The target is a bacterial 4'-phosphopantetheinyl transferase.

Target sequence: MTVLPSGGPPSAGSSSRTALPLLIGPTMPDPGDPAWSAWLTDAERAYAAGRRRAAEHLAARRLAKLAALRALDWPGEPPWSDLAVERPGGGRPVLRLGGGLADWCAGQGLGAPGISLTHAAGHAAALAWLAPGEQR

Starting binder sequence: DFVVLVIRPRRDVSPASSERARRIAERYARRFARLSPDDPEFRRVLRELLERFDRDPDHPVRVERV

Every structure and every effect on binding described here is a computer prediction, not a measurement.

## Three conservative replacements

Would Phe2 to Tyr, Glu26 to Asp and Phe32 to His make the binder better? Probably not; the prediction is far worse than for the starting design, which remains the incumbent.

Tyr2 still rests on the target's Leu23, Leu63 and Leu66, Asp26 still hydrogen bonds to its Ser116, and His32 still meets its Ile24. However, binder Leu5 loses Ile24, and binder Ser36 loses a hydrogen bond to the target's His123. Added polarity may suit the hydrophobic patches poorly, but no single replacement can be blamed.

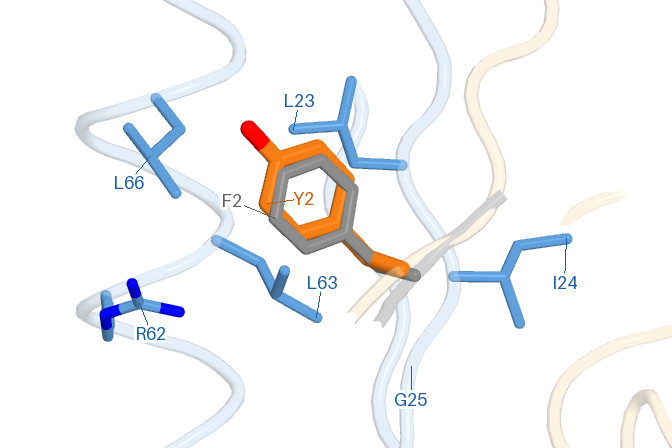
Phe2 to Tyr near the target's Leu23, Leu63 and Leu66, with the old side chain gray, the new one orange and target residues blue. Here and below, any dashes link polar atoms that lie close in one sampled model; some don't hold up in repeat predictions, and the text doesn't count them.

## Around the first helix

Should a design with Tyr28 to His and Ser36 to Glu bind worse than the incumbent? Yes, it is predicted to be worse.

In the binder's first helix, position 28 loses its marginal contact with the target's Leu22. In the following loop, Ser36 packs against the target's His123 and makes a backbone hydrogen bond to it, whereas Glu36 only grazes it. That loosened loop may explain the loss.

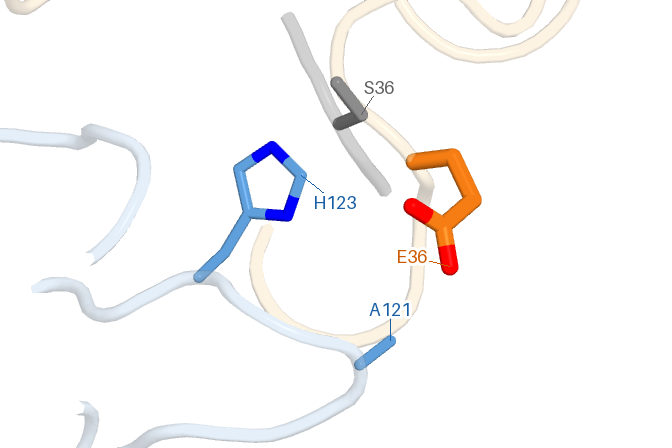
Ser36 to Glu beside the target's Ala121 and His123.

## A shorter acid and a lysine

Would Glu26 to Asp with Leu35 to Lys be a gain or a loss? A large predicted loss.

Lys35 gains a backbone hydrogen bond to the target's His123, but the binder shifts and its Leu5 leaves the target's Ile24. Asp26 keeps the hydrogen bond to target Ser116 without glutamate's packing. Both Asp26 designs fare badly, suggesting that the longer side chain fits better, although neither isolates it.

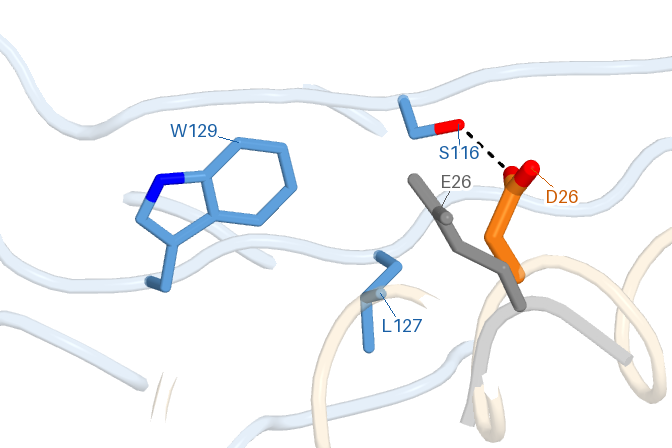
Glu26 to Asp near the target's Ser116, Leu127 and Trp129.

## Smaller strand residues

Would Val3 to Ala, Leu5 to Thr and Leu35 to Phe improve the binder? Probably not; it looks far worse, and the model cannot place it reliably.

In the incumbent, Val3 and Leu5 pair backbone to backbone with the target's Ile24 and Leu22, joining two strands, while Leu35 hardly reaches the target's His123. Leu5 also packs on both strand residues, so a smaller, polar threonine might leave them poorly covered.

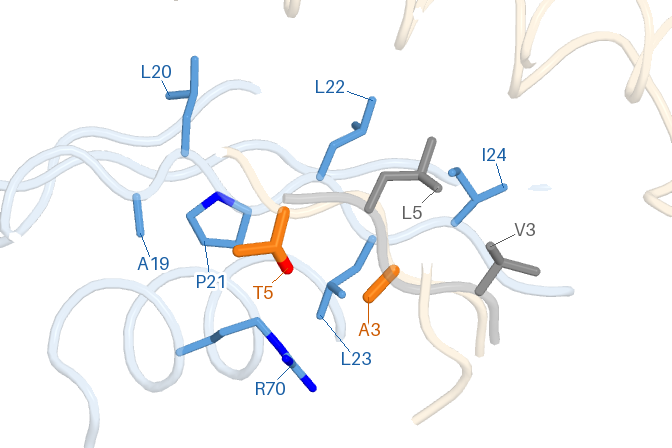
Leu5 to Thr and Val3 to Ala along the target's strand from Ala19 to Ile24.

## A large ring on the strand

Is binding expected to suffer with Leu5 to Trp and Arg22 to Met? Yes, greatly, and no dependable binding arrangement emerges.

Tryptophan may be too bulky for Leu5's place against the target's Leu22 and Ile24. Binder Arg22 normally lies against the target's Trp129, so its replacement could also matter.

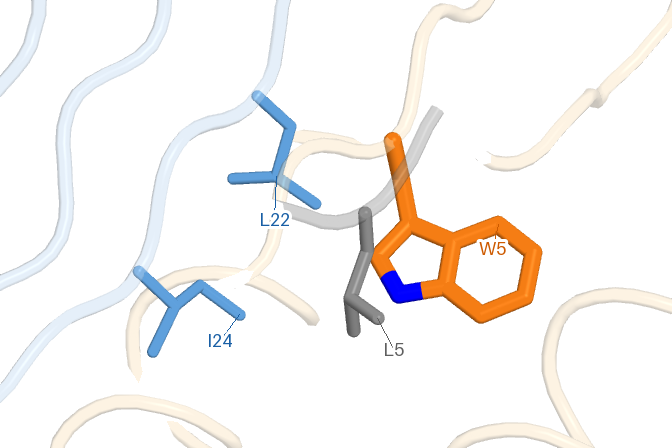
Leu5 to Trp beside the target's Leu22 and Ile24.

## Two loop positions

Would Phe2 to Glu with Arg11 to Gly be a gain or a loss? A predicted gain, and this design becomes the incumbent.

Glu2 keeps the target's Leu23 and Leu63 but gives up Leu66, and binder Ile7 stops packing on target Leu20. Position 11 has no lasting contact before or after. These contacts do not explain the gain, though an acid may suit the neighborhood of the target's Arg62.

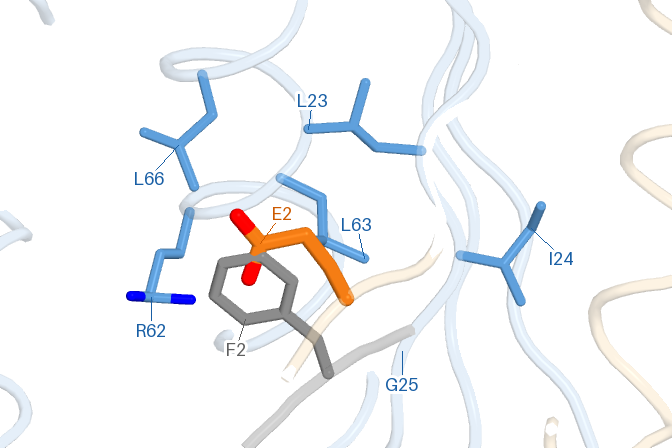
Phe2 to Glu near the target's Leu23, Arg62, Leu63 and Leu66.

## Lysines for arginines

Would Arg8 to Lys, Arg22 to Lys and Tyr28 to Leu make the binder better? Probably not; it looks about the same, so the incumbent stays.

Lys8 retains the target's Ala19, Lys22 retains its Leu20 and Trp129, and Leu28 skims its Leu22 as tyrosine does. Binder Val3 stops packing on target Ile24. Lysine offers a long, positively charged chain like arginine's, which seems sufficient here.

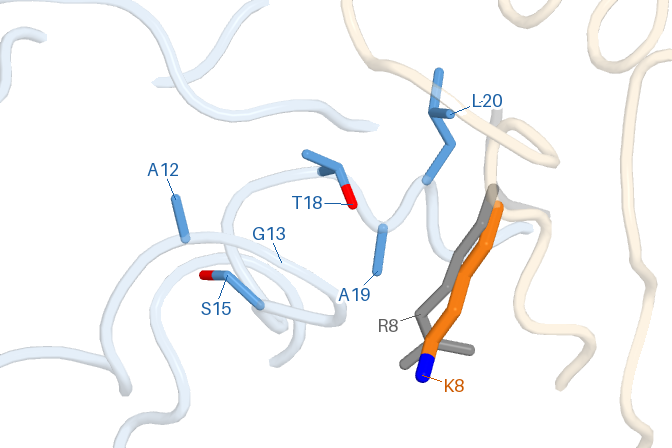
Arg8 to Lys near the target's Thr18, Ala19 and Leu20.

## Larger helix residues

Should Ser18 to Tyr with Ala29 to Met bind worse than the incumbent? No, the prediction is about the same, and neither replacement is kept.

Ser18 hydrogen bonds to the target's Gln135; Tyr18 instead covers Thr18, Leu20 and Trp129 and bonds to the backbone of Leu130. Ala29 meets only target Leu22, while Met29 also spreads over Ser116 to Thr118 and Ala125 to Leu127. Meanwhile, binder Glu2 and Ala33 lose the target's Leu23 and His119, respectively. Broader contact need not improve the predicted fit.

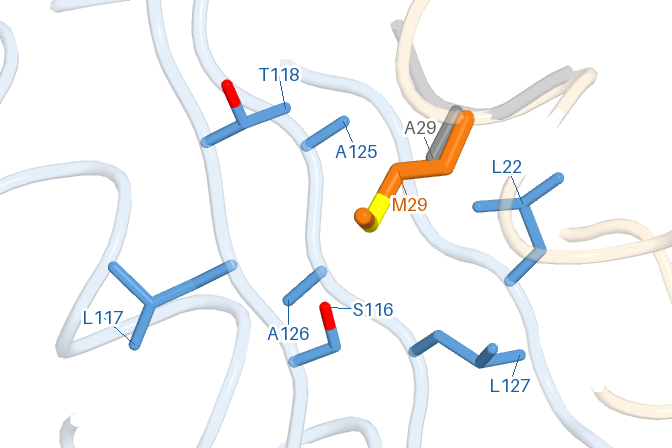
Ala29 to Met against the target's Leu22, Ser116 to Thr118 and Ala125 to Leu127.

## Polarity near the helix end

Would Phe32 to Tyr with Leu35 to Asp be a gain or a loss? A large loss, the model predicts.

Tyr32 still meets the target's Ile24, and Asp35 remains at the fringe of its His123. Binder Ile7 and Pro37 gain contacts, but Val3 and Leu5 both stop packing on Ile24. As with His32, a more polar ring may disturb this hydrophobic cluster, though the new acid could contribute.

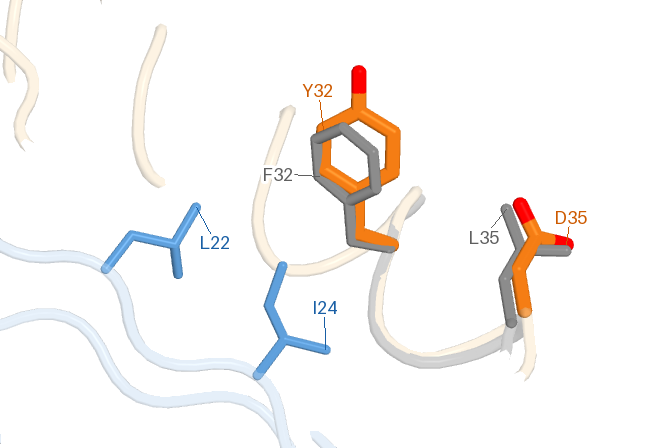
Phe32 to Tyr and Leu35 to Asp, shown with the target's Leu22 and Ile24.

## Charge reversal, proline and glycine

Would Glu2 to Lys, Ala25 to Pro and Glu26 to Gly help? Probably not; the design looks far worse and has no trustworthy placement.

Proline and glycine both tend to destabilize helices, and here they replace residues touching the target's Leu127 and Ser116. Lys2 could also be repelled by the target's Arg62.

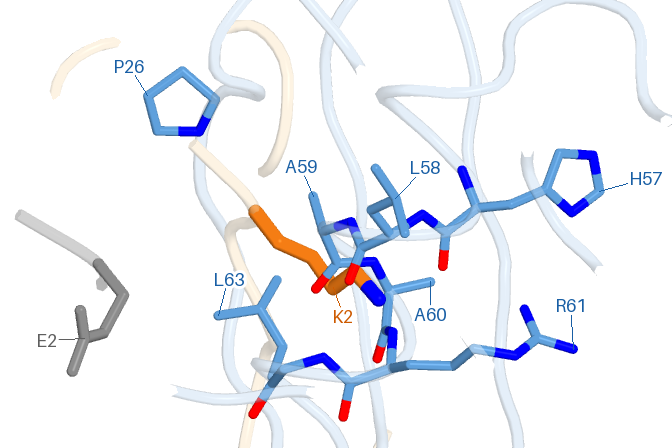
Glu2 to Lys, laid onto the earlier design's pose, near the target's Arg61, Arg62 and Leu63.

## Strand and helix together

Is the binder predicted to be worse with Leu5 to Ile, Phe32 to Leu and Ala33 to Lys? Yes, far worse, with no convincing bound arrangement.

Leu5 and Phe32 share the target's Ile24, so changing both may undo that packing. Ala33 sits against the target's Thr118 and His119, where lysine may lack room.

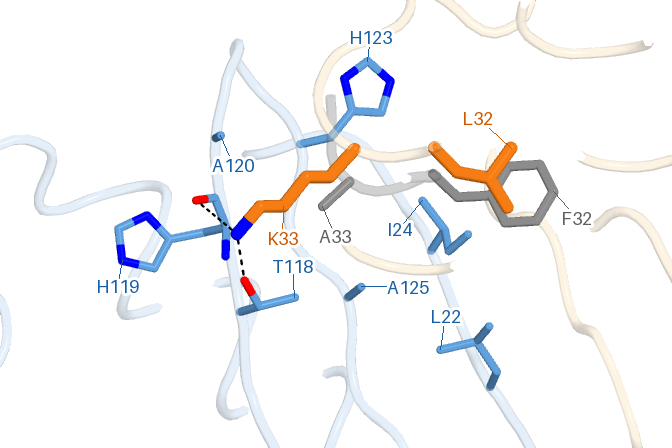
Ala33 to Lys and Phe32 to Leu near the target's Ile24, Thr118 and His119.

## Isoleucine with methionine

Would Leu5 to Ile with Ala29 to Met be a gain or a loss? Neither, by prediction, so the incumbent stands.

Ile5 keeps its backbone bond and packing with the target's Leu22 but loses Ile24. Met29 again reaches widely, and binder Glu64 forms a salt bridge with target Arg70, while binder Glu2, Ile7 and Val13 lose contacts. Since Ile5 is tolerated here, the previous design's collapse probably involves positions 32 or 33.

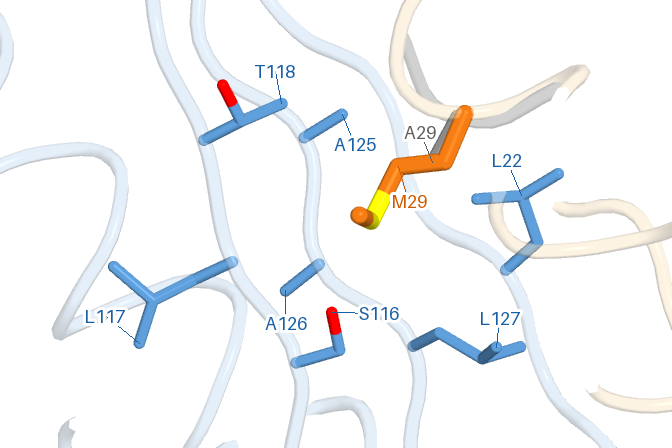
Ala29 to Met near the target's Leu22, Thr118 and Ala125.

## Changes in both helices

Would Pro15 to Gly, Arg22 to Phe and Phe42 to Tyr make the binder better? Probably not; it looks far worse.

Phe22 adds the target's Pro9 and Leu127 to arginine's Leu20 and Trp129. Gly15 brushes target Ala12, and Tyr42 loses a faint contact with target Ile24. The binder shifts, and its Val3 and Leu5 also stop packing on Ile24, which may outweigh the new contacts.

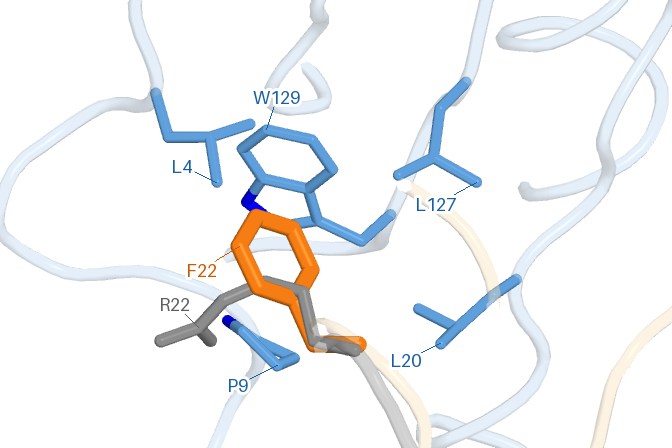
Arg22 to Phe near the target's Pro9, Leu20, Leu127 and Trp129, with the old binder laid onto the new pose.

## Strand neighbors

Should Leu5 to Ile with Val6 to Gln bind worse than the incumbent? Yes, worse in the model.

Gln6 packs on the target's Pro21, whereas valine only skims Ala19 and Leu20. Ile5 keeps the backbone bond to target Leu22 but packs on neither Leu22 nor Ile24. That lost packing may matter, as may glutamine's weaker preference for strands.

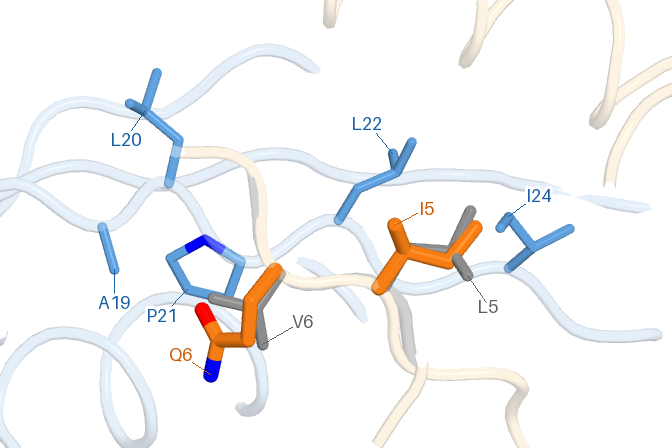
Leu5 to Ile and Val6 to Gln along the target's Pro21, Leu22 and Ile24.

## Two aromatic rings

Would Ile7 to Phe with Ser18 to Tyr be a gain or a loss? A predicted gain, making this the new incumbent.

Phe7 preserves the backbone bond to the target's Leu20 and packing on Leu22. Tyr18 replaces serine's bond to target Gln135 with packing on Thr18, Leu20, Trp129 and Gln135, plus hydrogen bonds to the backbones of Ala19 and Leu130. Binder Arg8 gains a hydrogen bond to target Thr18, although Glu26 loses its own and Leu5 slips off target Ile24. Tyrosine's reach plausibly helps, but it brought no gain alongside Met29, so the credit belongs to the pair.

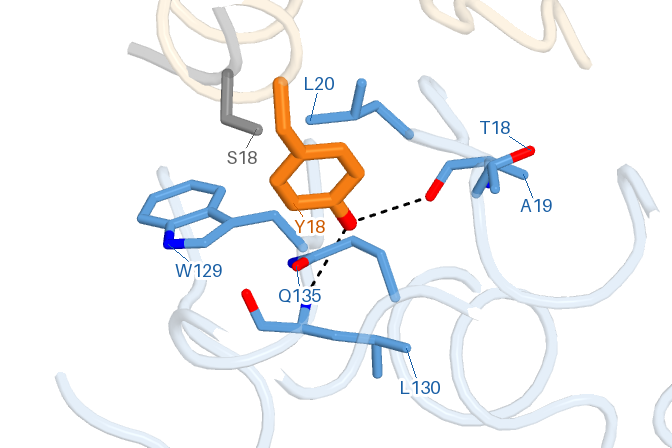
Ser18 to Tyr among the target's Thr18, Leu20, Trp129, Leu130 and Gln135.

## At the margins

Would Asp1 to Gln, Leu35 to Ile and Leu50 to Arg improve the binder? Probably, yes; the prediction is better, and all three enter the incumbent.

Gln1 grazes the target's Ile24 and Pro26, Ile35 hardly touches its His123, and Arg50 makes no sustained contact. The effect may be indirect: binder Leu5 regains target Ile24, Phe7 packs on Leu20, and Glu26 bonds to Ser116 again, while binder Val6, Arg8 and Val13 lose contacts.

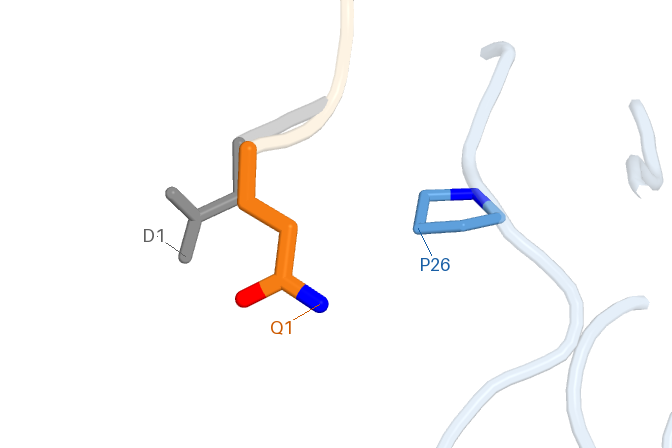
Asp1 to Gln beside the target's Pro26.

## Restoring starting residues

Is binding expected to worsen with Glu2 to Phe, Phe7 to Ile and Tyr18 to Ser? Yes, by a large margin.

The binder settles in a different arrangement. Position 2 gives up the salt bridge that Glu2 now makes with the target's Arg62, position 7 leaves Leu20 to pair with Ala128 and Leu130, and Ser18 meets only Pro132. The three replaced residues seem jointly to hold the incumbent in place.

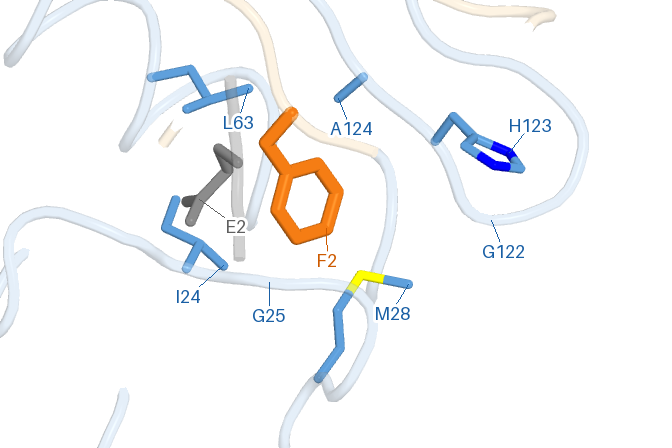
Glu2 to Phe near the target's Ile24, Met28, Leu63 and His123, with the old binder laid onto the new pose.

## Removing two charges

Would Glu2 to Ile with Arg8 to Tyr be a gain or a loss? A predicted loss, so the incumbent stays.

Ile2 packs on the target's Leu23 and Leu63 but cannot form the salt bridge with Arg62. Tyr8 packs on target Ala19, which arginine only brushes, while binder Phe7 and Arg30 lose packing on target Leu20 and Thr118. The missing charge pair is a plausible cause, though it is not tested alone.

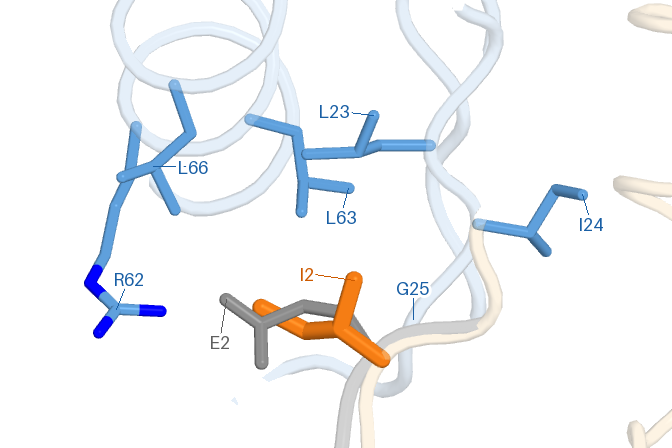
Glu2 to Ile near the target's Leu23, Arg62 and Leu63.

## What this target wants

The best design carries Gln1, Glu2, Phe7, Gly11, Tyr18, Ile35 and Arg50. It is predicted to be far better than the start, with a confidently modelled interface.

Best binder sequence: QEVVLVFRPRGDVSPASYERARRIAERYARRFARISPDDPEFRRVLRELRERFDRDPDHPVRVERV

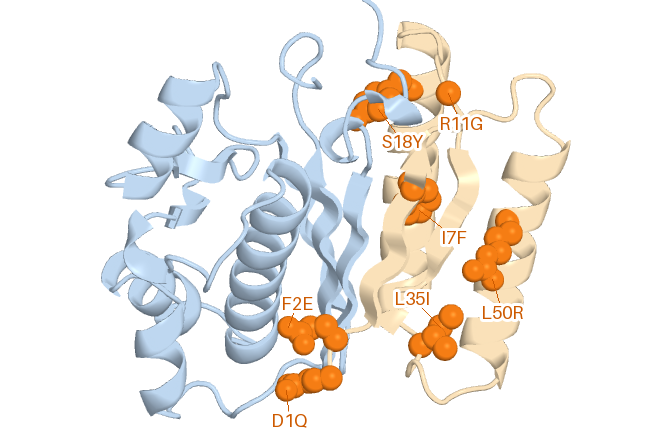
The whole final complex, with the target pale blue, the binder pale orange and side chains that differ from the start as orange spheres.

The predictions favor a binder strand whose positions 3, 5 and 7 pair with the target's Ile24, Leu22 and Leu20. Leucine at 5 and phenylalanine at 7 supply hydrophobic packing, Val4 rests on the target's Leu23 and Arg70, and an acid at 2 faces its Arg62.

Along the helix, they favor tyrosine at 18 in company with Phe7, a long basic side chain at 22 against the target's Trp129, glutamate at 26 for its Ser116, and phenylalanine at 32 over its Ile24. Small alanines serve at 25 and 33, and methionine at 29 shows no advantage over alanine.

The replacements to avoid, all judged in combinations, include polar or very bulky residues at 5, more polar rings at 32, aspartate at 26, charges at 33 or 35, and helix breakers at 25 and 26. Extra contacts count for little in these predictions when the binder shifts out of place.